Antibody recognition of an SMI1/KNR4 family protein

The target is an SMI1/KNR4 family protein from Mucilaginibacter; the sequence shown may be one domain of it. The binder is an antibody Fv, a heavy and a light variable domain.

Target sequence: MENLVGLLSKYGFEPRSQPLALAILAAIPFELPEDYLFYLKNYETFEDFIVSEYVSLWTADELLETNEGFGITENLPNVFGIGGNGGGEFIGIEFLSNGTHRIILSDLVSLEEEYFIEIGKSFSDMLIRLDNGREWFE
Starting binder, heavy then light chain: VH: EVKLQQSGAELVKPGASVKLSCTASGFTLTFFWVHWVKQRPGQGLEWIGRIDGEDGDTKYDPKFQGKATITVDMYSNIAYLRLTSLTSEDTAVYYCGRLVEDGAIDLWGAGTTVTVSS VL: DIELTQSPSSVPVTLGESVSISCRSSTSLVNSKGIQKLYWFLQRPGQSPQLLIYYGSKRRSGVSDRFSGSGSGTDFTLRISRVEAGDFGVYYCLQGLQTPYTFGSGTKLEIK

A model of the two together, with the target as the first chain:
Amino acid sequence: MENLVGLLSKYGFEPRSQPLALAILAAIPFELPEDYLFYLKNYETFEDFIVSEYVSLWTADELLETNEGFGITENLPNVFGIGGNGGGEFIGIEFLSNGTHRIILSDLVSLEEEYFIEIGKSFSDMLIRLDNGREWFE
Amino acid sequence: EVKLQQSGAELVKPGASVKLSCTASGFTLTFFWVHWVKQRPGQGLEWIGRIDGEDGDTKYDPKFQGKATITVDMYSNIAYLRLTSLTSEDTAVYYCGRLVEDGAIDLWGAGTTVTVSS
Amino acid sequence: DIELTQSPSSVPVTLGESVSISCRSSTSLVNSKGIQKLYWFLQRPGQSPQLLIYYGSKRRSGVSDRFSGSGSGTDFTLRISRVEAGDFGVYYCLQGLQTPYTFGSGTKLEIK
Repeated sequence: MENLVGLLSKYGFEPRSQPLALAILAAIPFELPEDYLFYLKNYETFEDFIVSEYVSLWTADELLETNEGFGITENLPNVFGIGGNGGGEFIGIEFLSNGTHRIILSDLVSLEEEYFIEIGKSFSDMLIRLDNGREWFE
Repeated sequence: EVKLQQSGAELVKPGASVKLSCTASGFTLTFFWVHWVKQRPGQGLEWIGRIDGEDGDTKYDPKFQGKATITVDMYSNIAYLRLTSLTSEDTAVYYCGRLVEDGAIDLWGAGTTVTVSS
Repeated sequence: DIELTQSPSSVPVTLGESVSISCRSSTSLVNSKGIQKLYWFLQRPGQSPQLLIYYGSKRRSGVSDRFSGSGSGTDFTLRISRVEAGDFGVYYCLQGLQTPYTFGSGTKLEIK
């Protein structure tokens, strides 16, 4: 968490002015990773470049309806979308059958596992990779 | 799988109106902007306009003001393009497209051919 | 309105060769967040357009690494390495900085 807080501060993530309602979190049908959950509880939404990549994180209270409206819920039942890159791809948490997860990037058209690109082992790792200047499609 | 299904070809007389449809499957139109693009035979692409699916806000190329009207029916998940006072200049293929961000049309319909003949 | 000038209007290419296509804008396409609002599409014969490149240089997922976009501000280039049969068609640039959005006139890639 210390490394995450440092990165969030470095890129100007805004602390929440009002606490995130517990009902919003209770409605999410996944056990969210600790680092992403910490971000959600403590920070407002973010939309800006992190070095070379544009990152748009979705608002916590719209996460469920956005996943449904983009077709992620129906087509990718083990994925929870959390944001986008502005170019027709989404950033998602993929929950794996062994009880672990990763962060993926994939397009919003095919919505198929074969097109997933791993962009982090965790939310924190994704931010570390971006901070080190890694691009989505290296 | 997501897709945009466009309505069938139209053969119409000068002076008439036509309403083209674009049906979304696998996603909800209100989460996207819908764009319409015109392509005359053997010609390039012309942006007509777009609608924000959530609030119905529209923007048009001035060349199409008064010619084209873009609407969305959130209940049926269908976007429409209405063209009025048709002339031979309106003979074209009309594409609908889904916008993720300004100008990033990541999903296109197959197009609807409109033929205006006397 | 922002004008986009594409060149050349057509180019004959032999399979396996590389080609570059230019798009020039009448004004800078960089928005207030530093995003280059320039997109590249391919329209194969008889098909609707498909997105290849967004934000000037970002390749859409599933698009071959033979395609690369470069340039900034007003001058943009699409490079296609090792041209394959599926690459023939018309390439369009599009600006998404301000309405009305505008397409370039197109560059037709033809088999030589």

Residues are numbered sequentially along each chain. The effect of each sequence change is inferred from how a structure prediction model rates the interface; structures and outcomes alike are computed, not measured.

In the starting model, heavy Phe27, Phe31 and Phe32 gather around target Phe70, while the backbone of heavy Thr28 hydrogen bonds with that of target Gly69. In the third heavy loop, Arg98 hydrogen bonds to the backbone of target Leu108, and Asp106 and Leu107 rest on target Val109. The light chain covers an acidic stretch: Lys33 reaches the backbone of target Glu47, Lys58 pairs with Glu53, Arg60 pairs with Asp107, and Tyr54 hydrogen bonds to Asn85 and Glu89. Each trial below alters the template, meaning the best design so far.

Trial 1. The heavy Phe31→His + heavy Val100→Ile + light Ile35→Leu variant is predicted to show stronger binding than the template. Heavy Phe31 touches target Glu65, Thr66, Gly69 and Phe70; His31 gives up only Thr66. Ile100 stays against Gly88 and Leu108, and Leu35 against Phe49 and Tyr54. One plausible reason is that histidine keeps an aromatic ring for Phe70 while offering a polar edge to acidic Glu65. The three mutations arrive together, so none can be credited alone. All three enter the template.

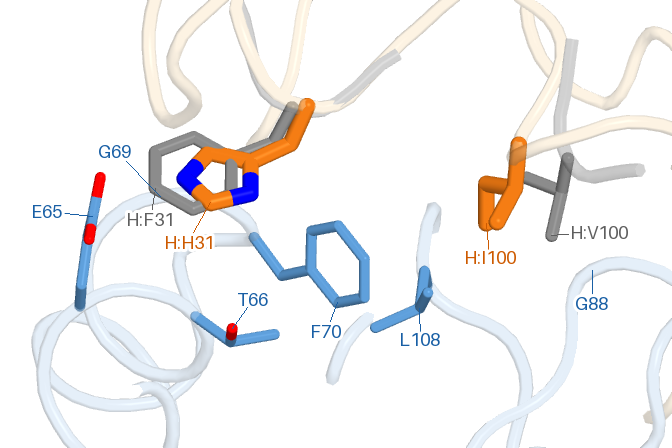
Heavy Phe31→His and Val100→Ile beside target Glu65, Thr66, Gly69, Phe70, Gly88 and Leu108, with old side chains gray, new ones orange and target residues blue. The close-ups each come from a single predicted structure, whose polar contacts are dashed; the text counts only contacts that most of the models share.

Trial 2. Predicted affinity for the target after heavy Gly103→Asn + light Gly34→Ile: greatly reduced. Heavy Gly103 only grazes target Gly86, whereas Asn103 rests against it; light Ile34 touches Phe49 as lightly as glycine does. Light Ser61 even gains contact with Glu89. The contacts therefore do not explain the drop. Both mutations put a side chain where glycine has none, which may cost the loops some freedom. The template stands.

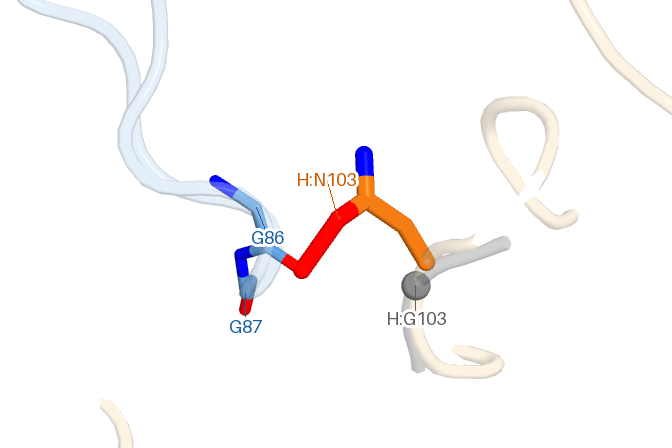
Heavy Gly103→Asn beside target Gly86 and Gly87.

Trial 3. Modelled binding after heavy Ile100→Leu + light Tyr54→Leu is far worse than that of the template. Light Tyr54 hydrogen bonds to target Asn85 and Glu89 and lies against Gly87, while heavy Ile100 meets Gly88 and Leu108. With both changed, the model finds no settled placement, so there are no new contacts to read. The likelier weak point is position 54, since leucine's side chain cannot hydrogen bond, but the pair is not separated. The template is unchanged.

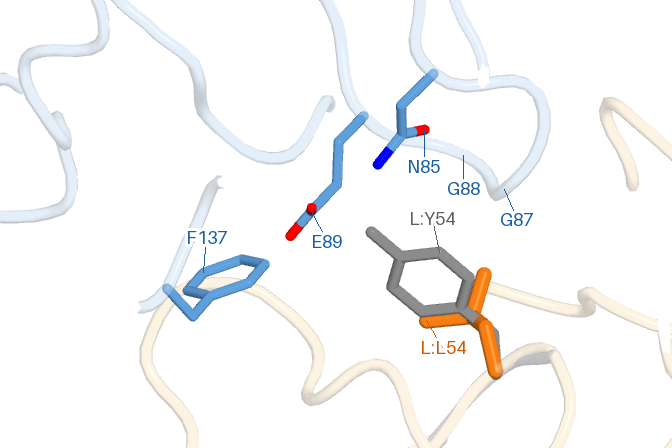
Light Tyr54→Leu, laid onto the earlier design's pose, near target Asn85, Gly87, Gly88, Glu89 and Phe137.

Trial 4. On the prediction, I'd call heavy Leu107→Phe + light Arg59→Gln + light Arg60→Lys a clear loser for binding the target. Heavy Leu107 sits on target Val109, light Arg59 skims Glu89 and Phe137, and light Arg60 forms a salt bridge with Asp107. The variant loses its defined pose. Lysine keeps the positive charge at 60, so lost charge there cannot be the explanation; the trial does not show which mutation does the damage. The template carries on as before.

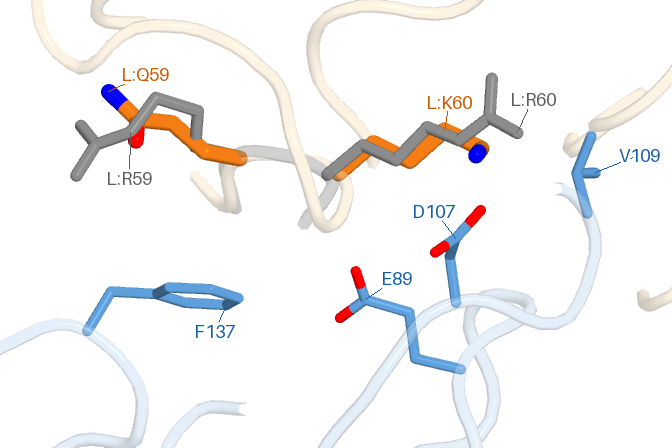
Light Arg60→Lys and Arg59→Gln, laid onto the earlier design's pose, near target Glu89, Asp107, Val109 and Phe137.

Trial 5. Introducing heavy His31→Pro + heavy Phe32→Leu + heavy Ile100→Tyr + light Arg60→Lys will, by prediction, lower binding to the target. Light Lys60 looks good on paper: it keeps the salt bridge with target Asp107, adds one with Glu89, and hydrogen bonds to the backbone of Gly88. Heavy Leu32 still meets Phe70, and Tyr100 exchanges Gly88 for Phe70. Heavy Pro31, however, keeps only Gly69, losing Glu65 and Phe70. Proline has neither ring aromaticity nor a polar side chain, which may outweigh the gains at 60. None of the four is adopted.

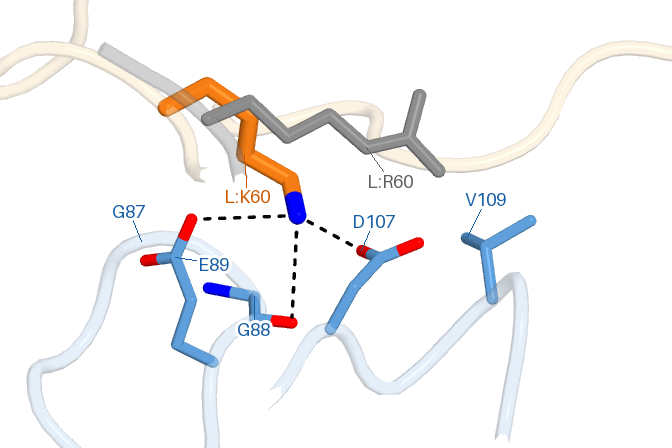
Light Arg60→Lys beside target Gly87, Gly88, Glu89, Asp107 and Val109.

Trial 6. The heavy His31→Asn + light Leu35→Ile variant is predicted to show weaker binding than the template. Heavy Asn31 holds on to target Gly69 and Phe70 but lets go of Glu65. Light Ile35 touches the same Phe49 and Tyr54 as leucine did. Asparagine is polar but not aromatic, so it may be a poorer partner for Phe70, though the light-chain mutation could also contribute. His31 and Leu35 stay in the template.

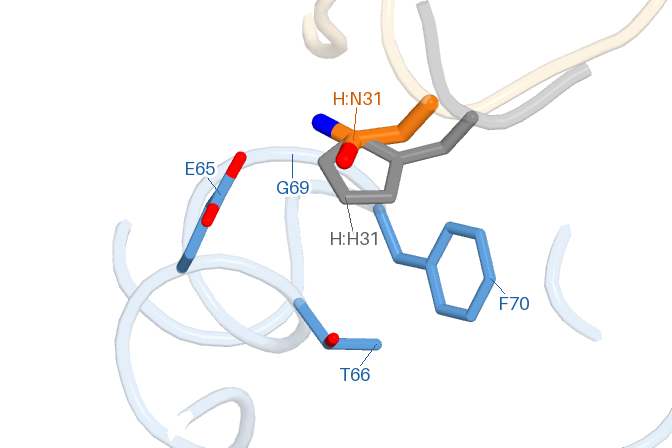
Heavy His31→Asn beside target Glu65, Thr66, Gly69 and Phe70.

Trial 7. Predicted affinity for the target after heavy Thr28→Leu + heavy Leu107→Val + light Arg60→Asp: greatly reduced. The template has a backbone hydrogen bond between heavy Thr28 and target Gly69, heavy Leu107 on Val109, and light Arg60 paired with Asp107. No dependable pose survives the three mutations. Aspartate at 60 would set a negative charge towards a negative residue, a likely source of repulsion, although the other two may share the blame. The template is kept.

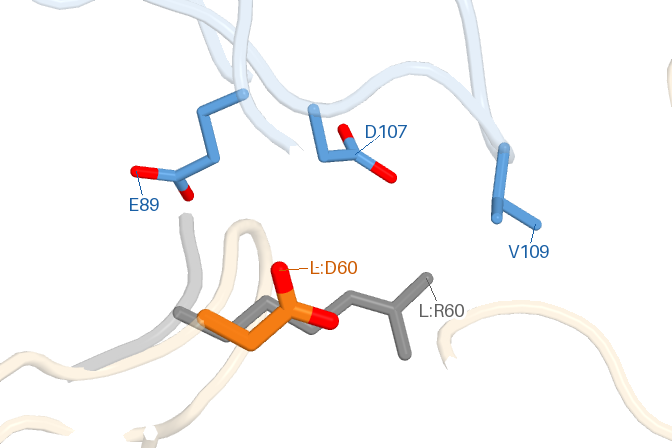
Light Arg60→Asp, laid onto the earlier design's pose, near target Glu89, Asp107 and Val109.

Trial 8. Modelled binding after heavy Thr28→Ser + heavy Asp106→Leu is far worse than that of the template. Serine is a close relative of threonine, and leucine might seem a natural neighbour for target Val109, which Asp106 touches in the template. Yet the model cannot place this variant with any certainty. The contacts offer no explanation, and the two mutations cannot be told apart. Thr28 and Asp106 remain.

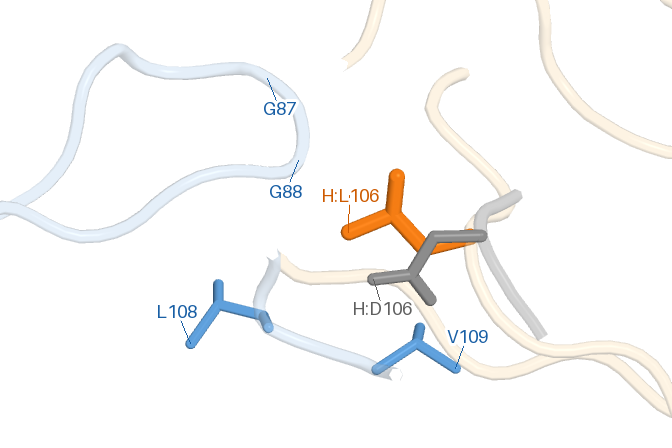
Heavy Asp106→Leu near target Gly87, Gly88, Leu108 and Val109.

Trial 9. On the prediction, I'd call heavy Gly26→His + heavy Arg98→Leu + light Tyr54→Trp a clear loser for binding the target. Heavy Gly26 passes close to target Phe70, Gly71, Glu74 and Asn75, heavy Arg98 hydrogen bonds to the backbone of Leu108, and light Tyr54 bonds to Asn85 and Glu89. The docked arrangement is no longer defined. Leucine cannot replace arginine's hydrogen bond, which may be part of the cause. The template does not move.

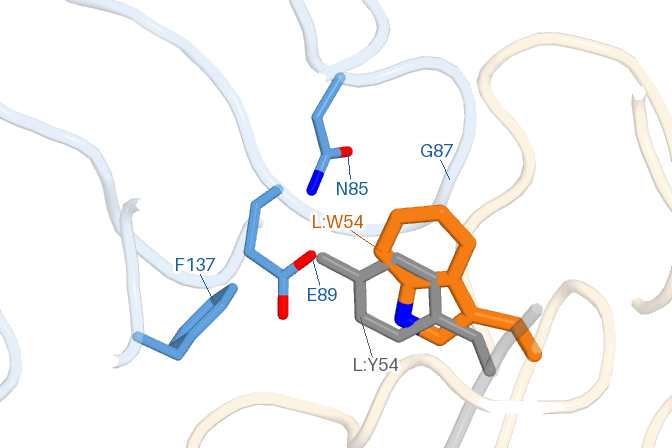
Light Tyr54→Trp near target Asn85, Gly87, Glu89 and Phe137.

Trial 10. Introducing light Arg59→Met + light Ser61→Tyr will, by prediction, sharply lower binding to the target. Light Ser61 hydrogen bonds to target Glu89 through both backbone and side chain, with Arg59 grazing Glu89 and Phe137 nearby. The variant has no reliable pose. Tyrosine retains a hydroxyl but is much larger than serine, so crowding is a reasonable suspicion; the loss of charge at 59 is not excluded. Neither mutation is kept.

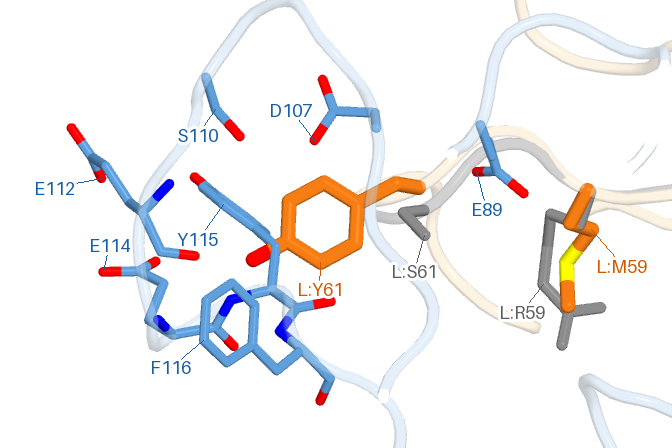
Light Ser61→Tyr and Arg59→Met, laid onto the earlier design's pose, near target Glu89, Asp107, Ser110, Glu112, Glu114, Tyr115 and Phe116.

Trial 11. The heavy Leu99→Thr + heavy Asp106→Tyr variant is predicted to show stronger binding than the template. Heavy position 99 has no steady target contact before or after. At 106, aspartate touches only Val109, whereas tyrosine lies across target Gly87, Gly88 and Glu89 and hydrogen bonds to the backbone of Gly88 and to Glu89. Heavy Val2 gains Leu111, while Glu1 loses its backbone bond to Asn75. Replacing an acid near Glu89 with a neutral aromatic that can hydrogen bond probably helps, though Thr99 came with it. Both join the template.

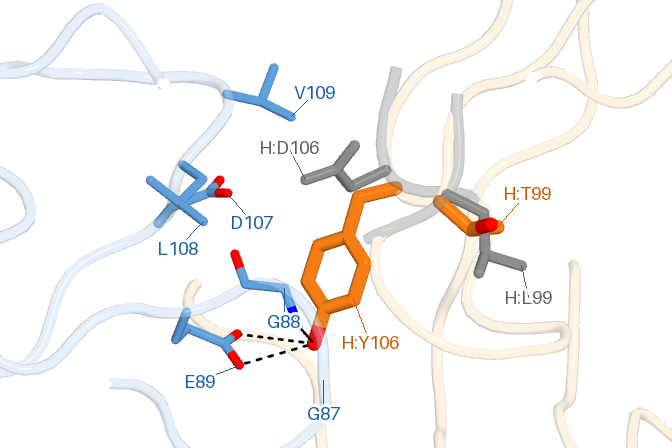
Heavy Asp106→Tyr and Leu99→Thr near target Gly87, Gly88, Glu89, Asp107, Leu108 and Val109.

Trial 12. Predicted affinity for the target after heavy His31→Asn + heavy Phe32→Leu + heavy Glu101→Pro + heavy Tyr106→Phe: greatly reduced. Heavy Phe106 shifts to target Gly88, Leu108 and Val109 without Tyr106's hydrogen bonds. Asn31 merely brushes Glu65 and Thr66; Leu32 still meets Phe70, and position 101 has no steady contact either way. Heavy Arg98 and light Tyr55 also lose their bonds to the backbones of Leu108 and Gly86. The missing tyrosine hydroxyl is one likely factor among four mutations. The template holds.

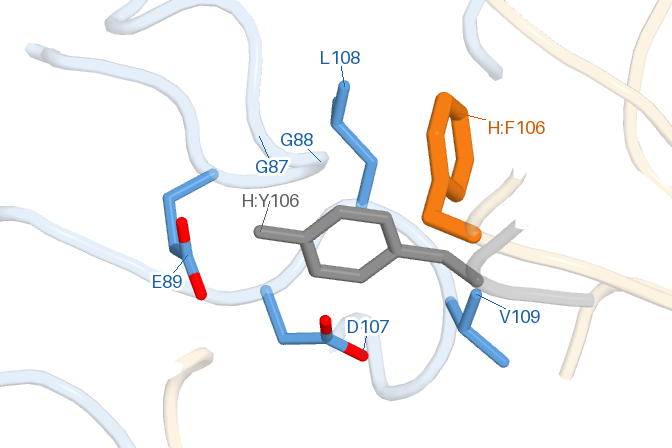
Heavy Tyr106→Phe near target Gly87, Gly88, Glu89, Asp107, Leu108 and Val109.

Trial 13. Modelled binding after heavy Gly26→Asn + heavy Phe32→Ile + light Leu35→Phe is far worse than that of the template. The mutated positions look almost untroubled: heavy Ile32 still touches target Phe70, and light Phe35 still touches Phe49 and Tyr54. The changes appear around them. Heavy His31 loses Gly69 and Phe70, Arg98 loses its bond to Leu108, and heavy Glu54 comes near target Glu62, where like charges should repel. Which mutation causes this is unclear. The template is retained.

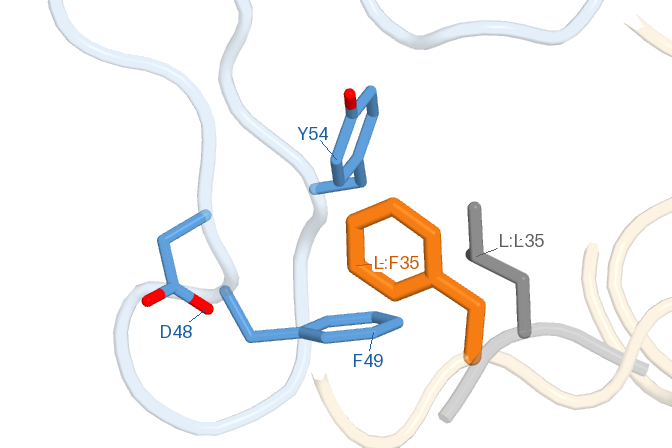
Light Leu35→Phe beside target Asp48, Phe49 and Tyr54.

Trial 14. On the prediction, I'd call heavy Glu54→Lys + light Lys37→Arg + light Arg60→Tyr + light Tyr101→Asp a winner for binding the target. Only light position 60 has steady target contacts: arginine's salt bridge with Asp107 gives way to tyrosine lying on Gly88 and Glu89. Heavy Tyr106 drops Glu89 and picks up Val109, and heavy Val2 gains a backbone bond with Val109 while losing Leu111. The broader aromatic surface at 60 may compensate for the lost charge pair, but the other three mutations cannot be ruled out. All four enter the template.

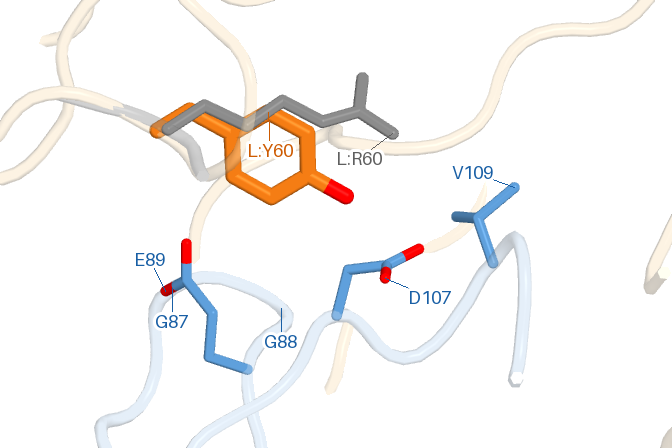
Light Arg60→Tyr near target Gly87, Gly88, Glu89, Asp107 and Val109.

Trial 15. Introducing heavy Phe27→Ile + heavy Tyr106→Ser + light Arg59→Phe + light Tyr60→His will, by prediction, sharply lower binding to the target. Heavy Ile27 stays on target Phe70, light Phe59 gains Phe137, and light His60 hydrogen bonds to Glu89 and the backbone of Gly87. Heavy Ser106, by contrast, only skims Gly87, Gly88 and Val109, and Val2 loses its backbone bond with Val109. Serine is probably too small to fill tyrosine's place, though four mutations share the result. The template stays put.

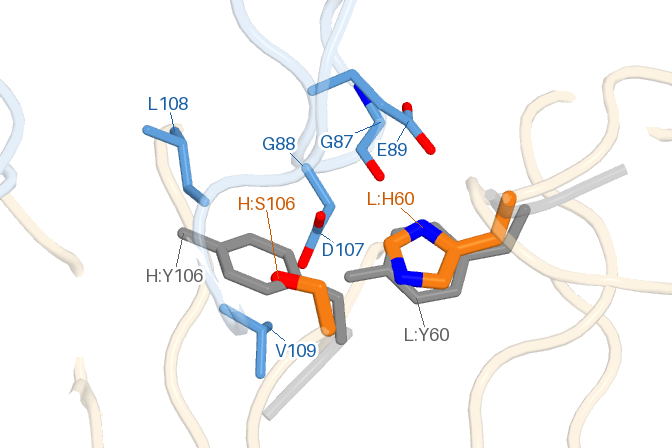
Light Tyr60→His and heavy Tyr106→Ser near target Gly87, Gly88, Glu89, Asp107, Leu108 and Val109.

Trial 16. The heavy Phe27→Tyr + light Leu35→Phe + light Tyr54→Arg + light Arg59→Ala variant is predicted to show far weaker binding than the template. Heavy Tyr27 keeps target Phe70 and adds Gly69; light Phe35 and Ala59 touch what their predecessors touched. Light Arg54 forms a salt bridge with Glu89 but gives up Asn85 and Gly87. One charge pair may not repay the loss of tyrosine's aromatic surface and hydrogen bonds, though the trial does not isolate it. The template is not altered.

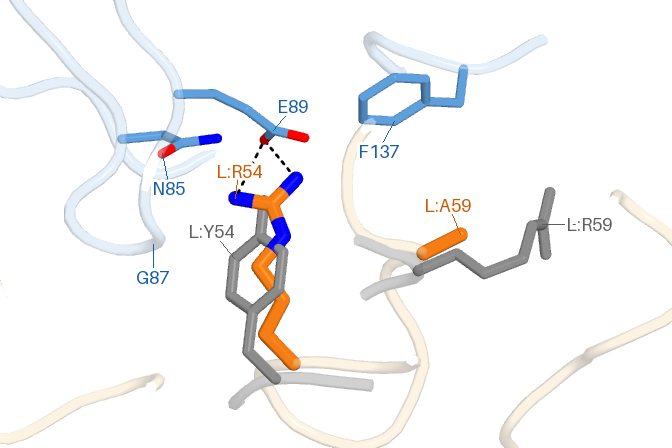
Light Tyr54→Arg and Arg59→Ala near target Asn85, Gly87, Glu89 and Phe137.

The best design overall is the one from trial 14, predicted to bind far better than the starting binder. It carries heavy His31, Lys54, Thr99, Ile100 and Tyr106, and light Leu35, Arg37, Tyr60 and Asp101.

Final binder, heavy then light chain: VH: EVKLQQSGAELVKPGASVKLSCTASGFTLTHFWVHWVKQRPGQGLEWIGRIDGKDGDTKYDPKFQGKATITVDMYSNIAYLRLTSLTSEDTAVYYCGRTIEDGAIYLWGAGTTVTVSS VL: DIELTQSPSSVPVTLGESVSISCRSSTSLVNSKGLQRLYWFLQRPGQSPQLLIYYGSKRYSGVSDRFSGSGSGTDFTLRISRVEAGDFGVYYCLQGLQTPDTFGSGTKLEIK

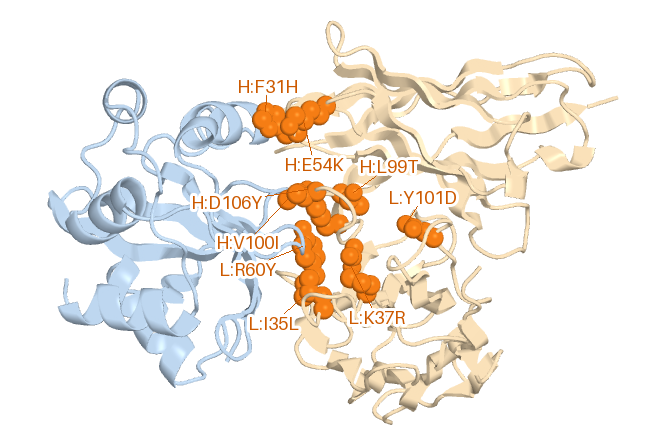
The whole final complex, target pale blue and binder pale orange, with the side chains that differ from the start as orange spheres.

What this target wants from a binder, as far as the predictions go, is aromatic surface combined with well-placed hydrogen bonds. Around target Phe70, they favor phenylalanine at heavy 27 and 32 and histidine at 31; proline and asparagine at 31 appear only in variants predicted to bind less well. Near target Gly87 to Glu89, they favor tyrosine at heavy 106 and at light 54 and 60. Leucine, tryptophan and arginine at light 54 all occur in variants with far poorer predicted binding, as do leucine, phenylalanine and serine at heavy 106.

Some positions seem to need a particular size or polarity. Leucine at heavy 107 suits Val109, arginine at heavy 98 bonds to the backbone of Leu108, and small Ser61 in the light chain sits close to Glu89. Light Lys33, Lys58 and Tyr55 hold useful contacts but were never varied.

The predictions advise against an acid at light 60, facing Asp107, and against filling the glycines at heavy 26 and 103 or light 34. These lessons keep their doubt, because every trial changed several residues at once. Contacts alone are also an incomplete guide: light Lys60 gained partners and light Phe35 kept them, yet both belong to variants predicted to bind less well.